# Side-chain changes in a minibinder for ribonuclease VapC

A surface that mixes hydrocarbon with charge asks two things of a binder: nonpolar groups must be covered closely, and polar groups must keep either water or a suitable partner. The site considered here, on ribonuclease VapC from Holophagaceae, poses this problem on a largely helical face, where leucines and alanines lie among acidic, basic and amide side chains.

Target sequence: MRSVDASLLVAALAGGPGGAAAEAFIRTEGPVWISQVVLAEAVRVLEGGYGRTRDQLGLALERLLDNRDLVVDEPGSARAALALYRQGLDFEDALALETARRAGHLPMATLRTALGGVAGAFIPGA

Starting binder, 73 residues: SYDFNPEDYGADDEDFDENIDKWFDALDHPFLSESGLFELLKYLRRNFDRLTPEEQARVQEYADAWDFPLRPR

Predicted complex (target, then binder):
Amino acid sequence: MRSVDASLLVAALAGGPGGAAAEAFIRTEGPVWISQVVLAEAVRVLEGGYGRTRDQLGLALERLLDNRDLVVDEPGSARAALALYRQGLDFEDALALETARRAGHLPMATLRTALGGVAGAFIPGA
Amino acid sequence: SYDFNPEDYGADDEDFDENIDKWFDALDHPFLSESGLFELLKYLRRNFDRLTPEEQARVQEYADAWDFPLRPR
């Protein structure tokens, strides 16, 4: 099973130049594996570079996780992170928290106010 | 990108009901283009009252995410 980087995944999800080729590769050479680092980078680029909203990306991530040609590393953690993201948490924070939960390393200490308010995380000295 | 055109699936009123699974497969495709999404949303809006409440909620979710009006005011 081959993997893809964030540039290919973003092109397939956003469209535009290279999007048709990226989609064709995934369809014809898939399934493809997606690391959590690549997933987080794709979300960051789609938010910042393409102006995608949380609601738009929430739907895109749900479709990505449900598609058989796209195999995300630790899909249970990614799906849990998606749920927190849809509730307002930054996606990278949600993914960090849920990977720590799976690994048995909660609670998570953080200086980020929004993350510190989520079950399983805390702000030291608060 | 995945472009959607209802006429490729026989887009008259009788064909809407027969192809409902295809409309939702297209809507839920991770690579559906923005233009394809808007064409599909226009088609689903025209036929909104033919959808189940679950299907209506799914269409509403996509419409809300893209600020697409489902009902005239």

All structures and changes in binding described here come from computation, not experiment. Each variant is made from the incumbent, the best design so far, and is compared with it. Mutations always refer to the binder.

## 1. E61W

Binder E61, in the third helix, lies against target L59 and forms a salt bridge with target R86, while sitting near the like charge of target E62. Should E61W be made, predicted recognition of the target deteriorates sharply. The variant has no reliable bound pose, so its contacts cannot be read. The large, rigid indole may not fit where the flexible glutamate does.

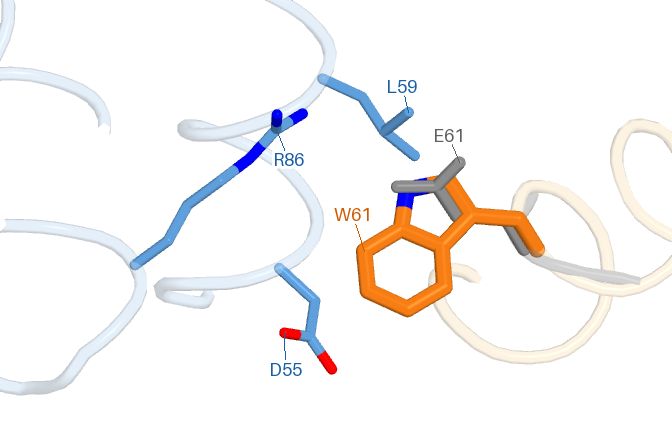
E61W near target D55, L59 and R86, with the old side chain gray, the new one orange and target residues blue. Throughout, dashed lines are the polar contacts of just the one model drawn; the discussion ignores those that don't recur across predictions.

## 2. R58E

Binder R58, also in the third helix, forms a salt bridge with target E62. For R58E, predicted binding is steady, and the incumbent stays. The new glutamate keeps no persistent target contact, and binder E61 is no longer close to target E62. Either the salt bridge is worth little, as is common for solvent-exposed ion pairs, or relief of that repulsion offsets its loss.

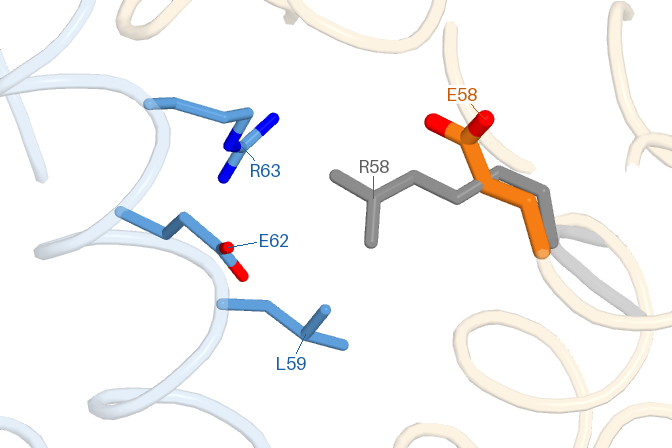
R58E with target L59, E62 and R63.

## 3. S1A

Binder S1, at the N-terminus, makes a backbone hydrogen bond to target E23. With S1A, computed affinity is retained, and the mutation is not carried forward. Alanine makes the same bond, which suggests that the serine hydroxyl is dispensable in this arrangement of the terminus.

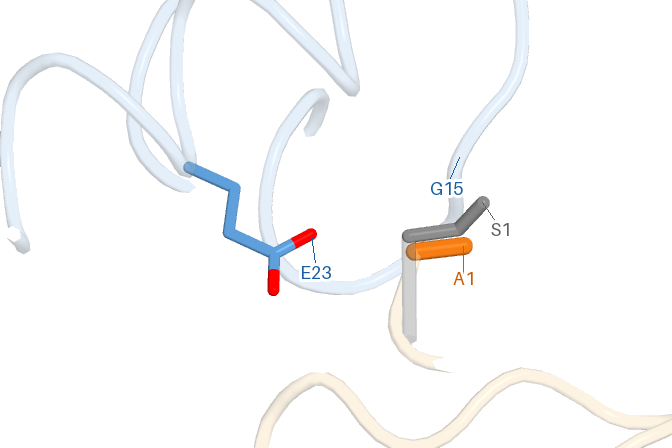
S1A with target G15 and E23.

## 4. E61W and A65H

Binder E61 touches target L59 and pairs with target R86. One helical turn along, binder A65 nestles against target D55 and Q56, with a backbone hydrogen bond to the latter. Together, E61W and A65H produce much looser predicted binding than the incumbent. No dependable pose emerges. Histidine could crowd the close approach that alanine allows, but E61W alone is already very damaging, so the effect of A65H remains unknown.

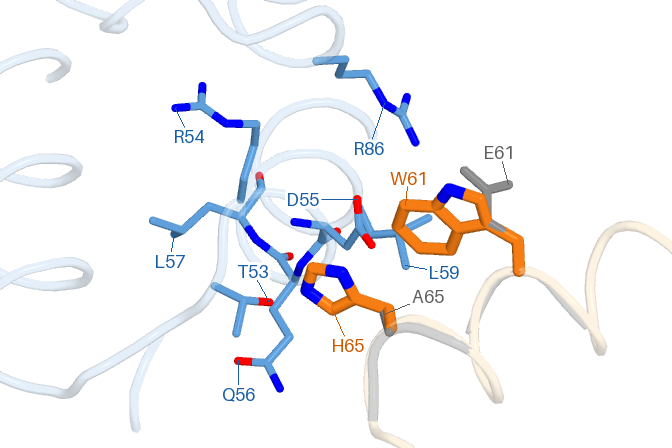
E61W and A65H, laid onto the earlier design's pose, with target T53, R54, D55, Q56, L57, L59 and R86.

## 5. R58Y

Here binder R58, the salt-bridge partner of target E62, becomes aromatic. R58Y weakens predicted affinity and is set aside. The tyrosine lies along target R63 and hydrogen-bonds to it. Elsewhere, binder S1 loses its bond to target E23, and binder E61 is no longer near target E62.

Since glutamate is tolerated at this position, losing the salt bridge is unlikely to be the whole explanation. The ring may instead shift the binder, gaining a local contact at the expense of a distant one.

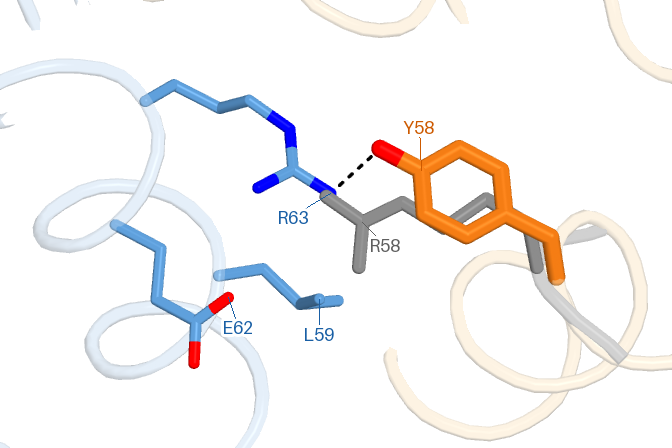
R58Y with target L59, E62 and R63.

## 6. Y62S

Binder Y62, in the third helix, rests against target L59. Should Y62S be made, predicted recognition improves, and this variant becomes the incumbent.

The serine hydrogen-bonds to target R63, and the N-terminus rearranges. Binder S1 exchanges its bond to target E23 for backbone-to-backbone hydrogen bonds with target A12 and G19, while binder Y2 comes to rest against target E23. The salt bridge from binder R58 to target E62 is lost. A plausible reading is that removing the bulky ring lets the binder settle differently, with a small hydroxyl suited to accepting a hydrogen bond from arginine.

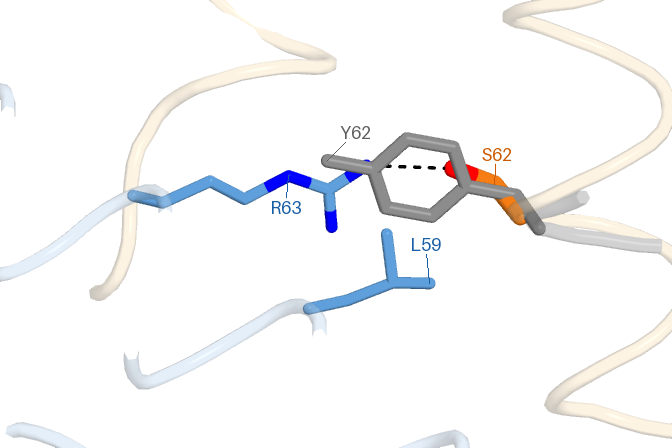
Y62S with target L59 and R63.

## 7. E61H

In the new incumbent, binder E61 still touches target L59, pairs with target R86 and lies near target E62. For E61H, predicted binding is about level, and glutamate is kept.

The histidine contacts target E62 and hydrogen-bonds to it. Binder D28 gains packing and a salt bridge with target R63, while binder L27 loses its backbone bond to that arginine. Binder A65 gives up its contacts with target Q56 and meets target L59. These gains and losses appear to cancel.

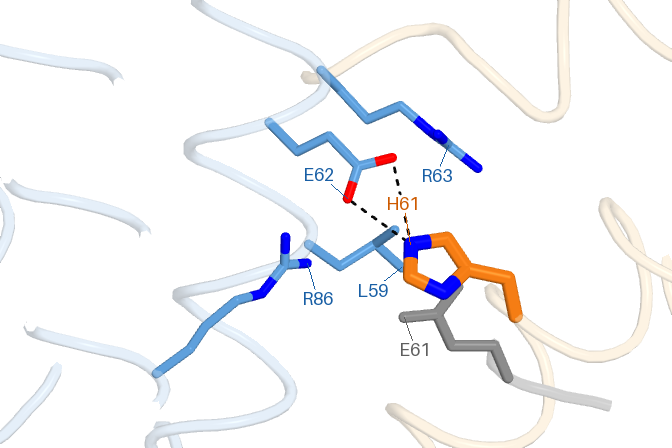
E61H with target L59, E62, R63 and R86.

## 8. F31Y

Binder F31 projects from a loop into a mostly nonpolar pocket lined by target A12, L13, E23, I26 and L70. With F31Y, predicted affinity is greatly diminished. The complex no longer has a well-defined pose. The only addition is a hydroxyl, so the likely cause is that the pocket offers it too little room or no hydrogen bond to repay its removal from water.

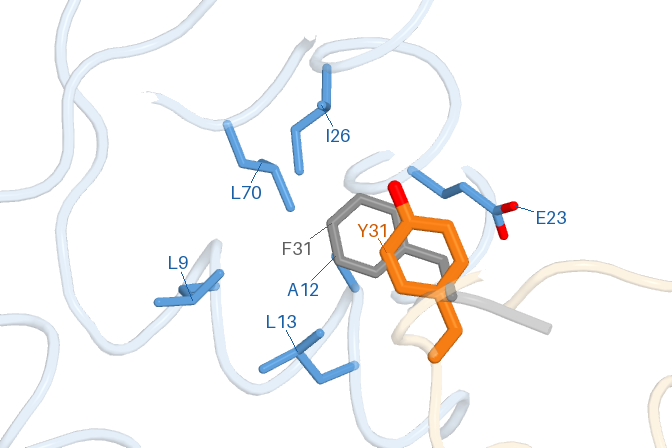
F31Y with target L9, A12, L13, E23, I26 and L70.

## 9. S1T and P30E

Binder S1 bonds through its backbone to target A12 and G19, and binder P30 sits against target R63, L64 and N67. Compared with the incumbent, S1T with P30E produces far looser binding in the model. No trustworthy pose is found. Threonine adds a branch at a closely held terminus, while glutamate puts charge near a leucine and removes the proline's restraint on the loop. Either could be responsible.

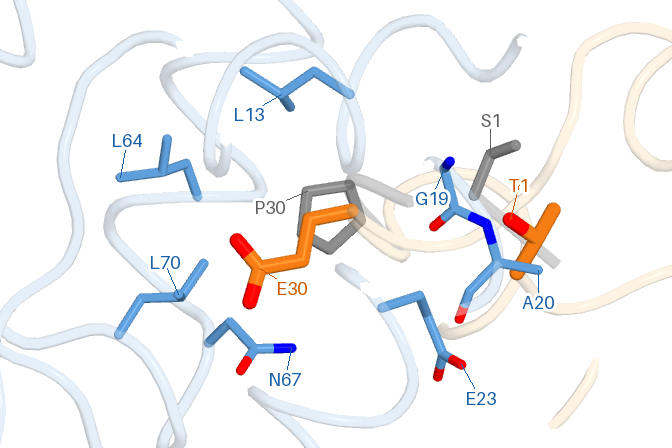
P30E and S1T, laid onto the earlier design's pose, with target L13, G19, A20, E23, L64, N67 and L70.

## 10. D28Y and E61V

Binder D28, in the first helix, only grazes target R63, and binder E61 contacts target L59 and R86. The pair D28Y and E61V greatly weakens predicted affinity.

The tyrosine lies against target R63, and the valine touches target L59 but cannot form a salt bridge. Binder S1 loses its bond to target A12, and binder A65 its packing with target Q56. Added bulk at 28 or a β-branched residue within the third helix might disturb the fit, but the two effects cannot be separated.

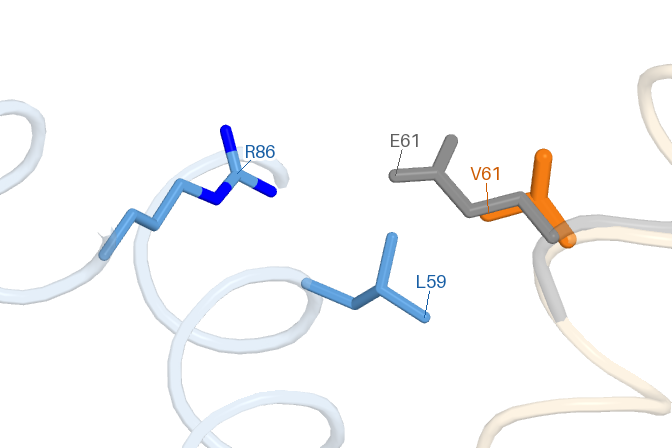
E61V with target L59 and R86.

## 11. Y2N and P30G

Binder Y2 leans on target E23, and binder P30 covers target R63, L64 and N67. Should Y2N and P30G both be made, recognition is expected to deteriorate severely. The model settles on no convincing pose. Both mutations remove nonpolar surface, and glycine probably loosens the loop that presents binder F31. Both variants lacking the proline fare poorly, although each carries a second mutation.

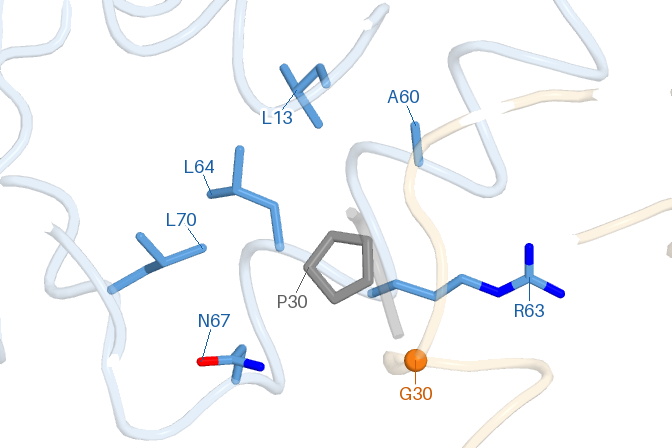
P30G, laid onto the earlier design's pose, with target L13, A60, R63, L64, N67 and L70.

## 12. L27Y

Binder L27, in the first helix, makes a backbone hydrogen bond to target R63. For L27Y, predicted binding is much lower. That bond survives, while binder S1 loses its bond to target G19. These contacts hardly explain so large a drop; the leucine may help organize the binder itself in a way that tyrosine cannot.

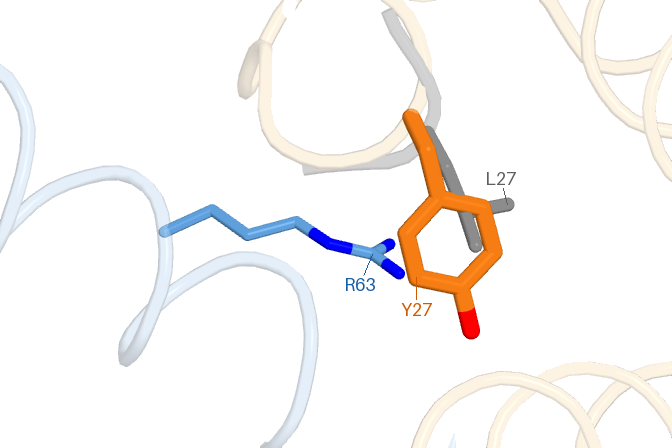
L27Y with target R63.

## 13. E61A

This mutation trims binder E61, the neighbor of target L59, E62 and R86, to a methyl side chain. With E61A, predicted affinity is retained, and the incumbent is unchanged. Alanine only brushes target L59 and has neither the salt bridge nor the nearby repulsion. Together with the histidine result, this suggests that the glutamate contributes little on balance, and that tryptophan's penalty more likely reflects bulk than lost charge.

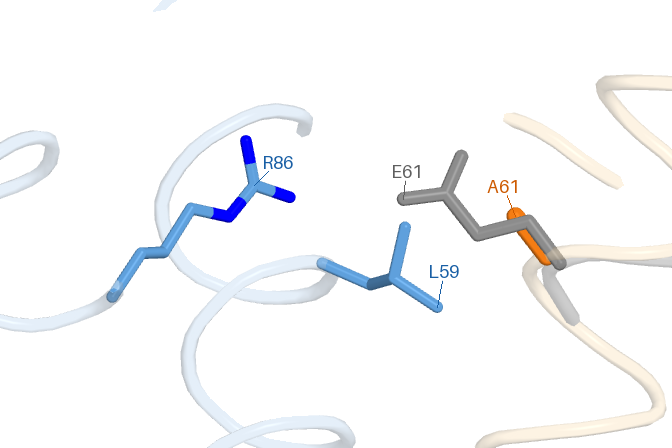
E61A with target L59 and R86.

## 14. S1A and L27M

Binder S1 has backbone bonds to target A12 and G19, and binder L27 has one to target R63. Combined, S1A and L27M produce looser predicted binding than the incumbent.

Alanine keeps the bond to target A12 but not to G19. Methionine preserves the bond to target R63, and binder D28 gains a salt bridge with that arginine. The earlier tolerance of S1A might implicate L27M, but it predates the rearrangement of the terminus, so neither mutation can be singled out.

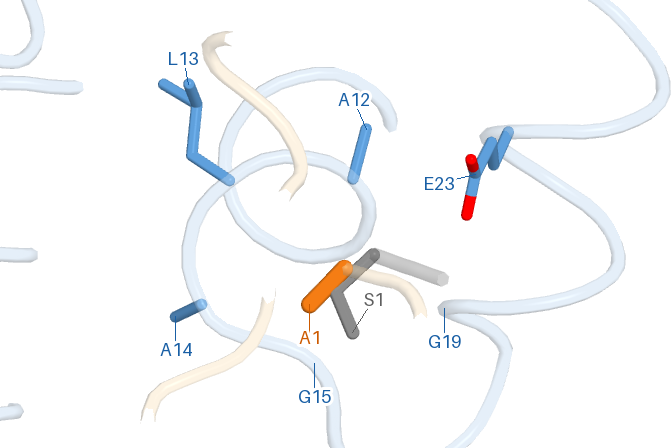
S1A with target A12, L13, A14, G15, G19 and E23.

## 15. F31I

Binder F31, seated among target A12, L13, E23, I26 and L70, is exchanged for an aliphatic residue. F31I drastically weakens predicted affinity, and no credible pose remains. Hydrophobicity alone seems insufficient, as the shorter, branched isoleucine probably cannot fill the space of a flat ring. With tyrosine also disfavored, the pocket appears to select for both shape and a nonpolar tip.

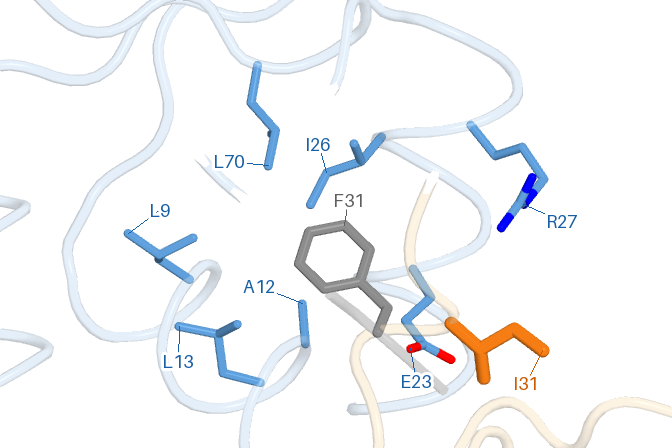
F31I with target L9, A12, L13, E23, I26, R27 and L70.

## 16. Y2F and D28Q

Binder Y2 lies against target E23, and binder D28 makes only glancing contact with target R63. Should Y2F and D28Q be made, predicted recognition improves, and both are carried forward.

Phenylalanine keeps the contact with target E23, and glutamine still only skims target R63, so the contacts do not account for the gain. Dropping the hydroxyl might lower a desolvation cost, and glutamine generally suits a helix better than aspartate. Neither mutation is tested alone.

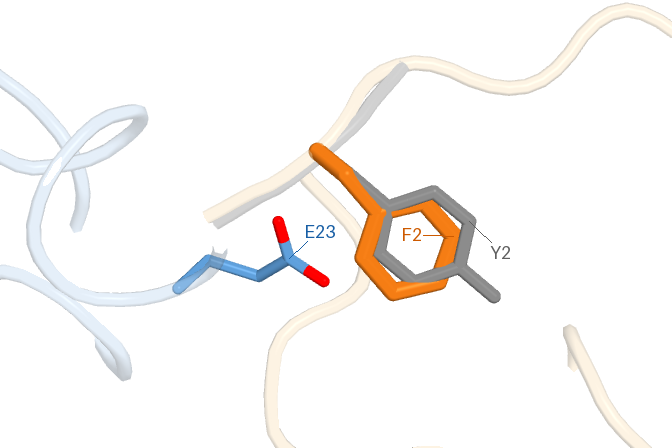
Y2F with target E23.

## The resulting design

The best design overall is variant 16, which carries Y2F, D28Q and Y62S. Its predicted binding is far better than that of the starting binder, and its interface is modelled with confidence.

Final sequence: SFDFNPEDYGADDEDFDENIDKWFDALQHPFLSESGLFELLKYLRRNFDRLTPEEQARVQESADAWDFPLRPR

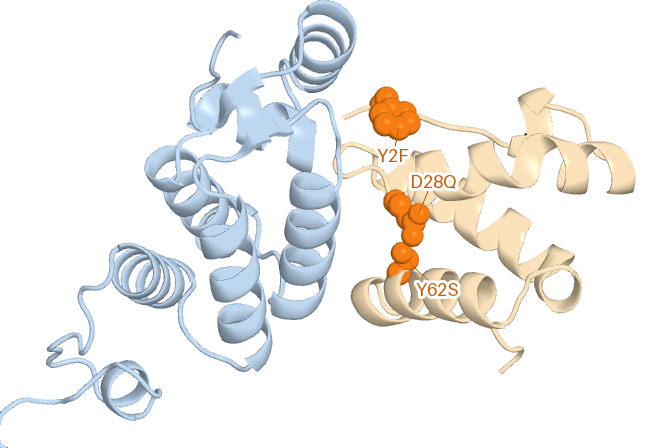
The whole final complex, with the target pale blue, the binder pale orange and the side chains that differ from the start as orange spheres.

## What the target wants from a binder

The predictions most clearly favor phenylalanine at binder position 31, which in the final model fills the pocket of target L9, A12, L13, E23, I26 and L70. Both tyrosine and isoleucine are strongly disfavored there. Beside it, binder H29 hydrogen-bonds to target N67, and binder P30 covers target R63, L64 and N67. The proline and binder L27 are best kept, though only L27 is tested in isolation.

At the N-terminus, the favored arrangement has binder S1 bonded to the backbone of target A12 and G19, with binder F2 against target E23. That phenylalanine is supported only in combination with glutamine at 28.

In the third helix, the models prefer a small polar serine at 62, bonded to target R63, over tyrosine. Binder A65 lies against target D55 and Q56, and binder W66 against target R52 and Q56, but neither is varied alone. Charge at 58 and 61 appears negotiable, even though the final model again pairs binder R58 with target E62. The predictions weigh against introducing large aromatic residues at 27, 58 or 61, and against assuming that an extra local contact improves the interface as a whole.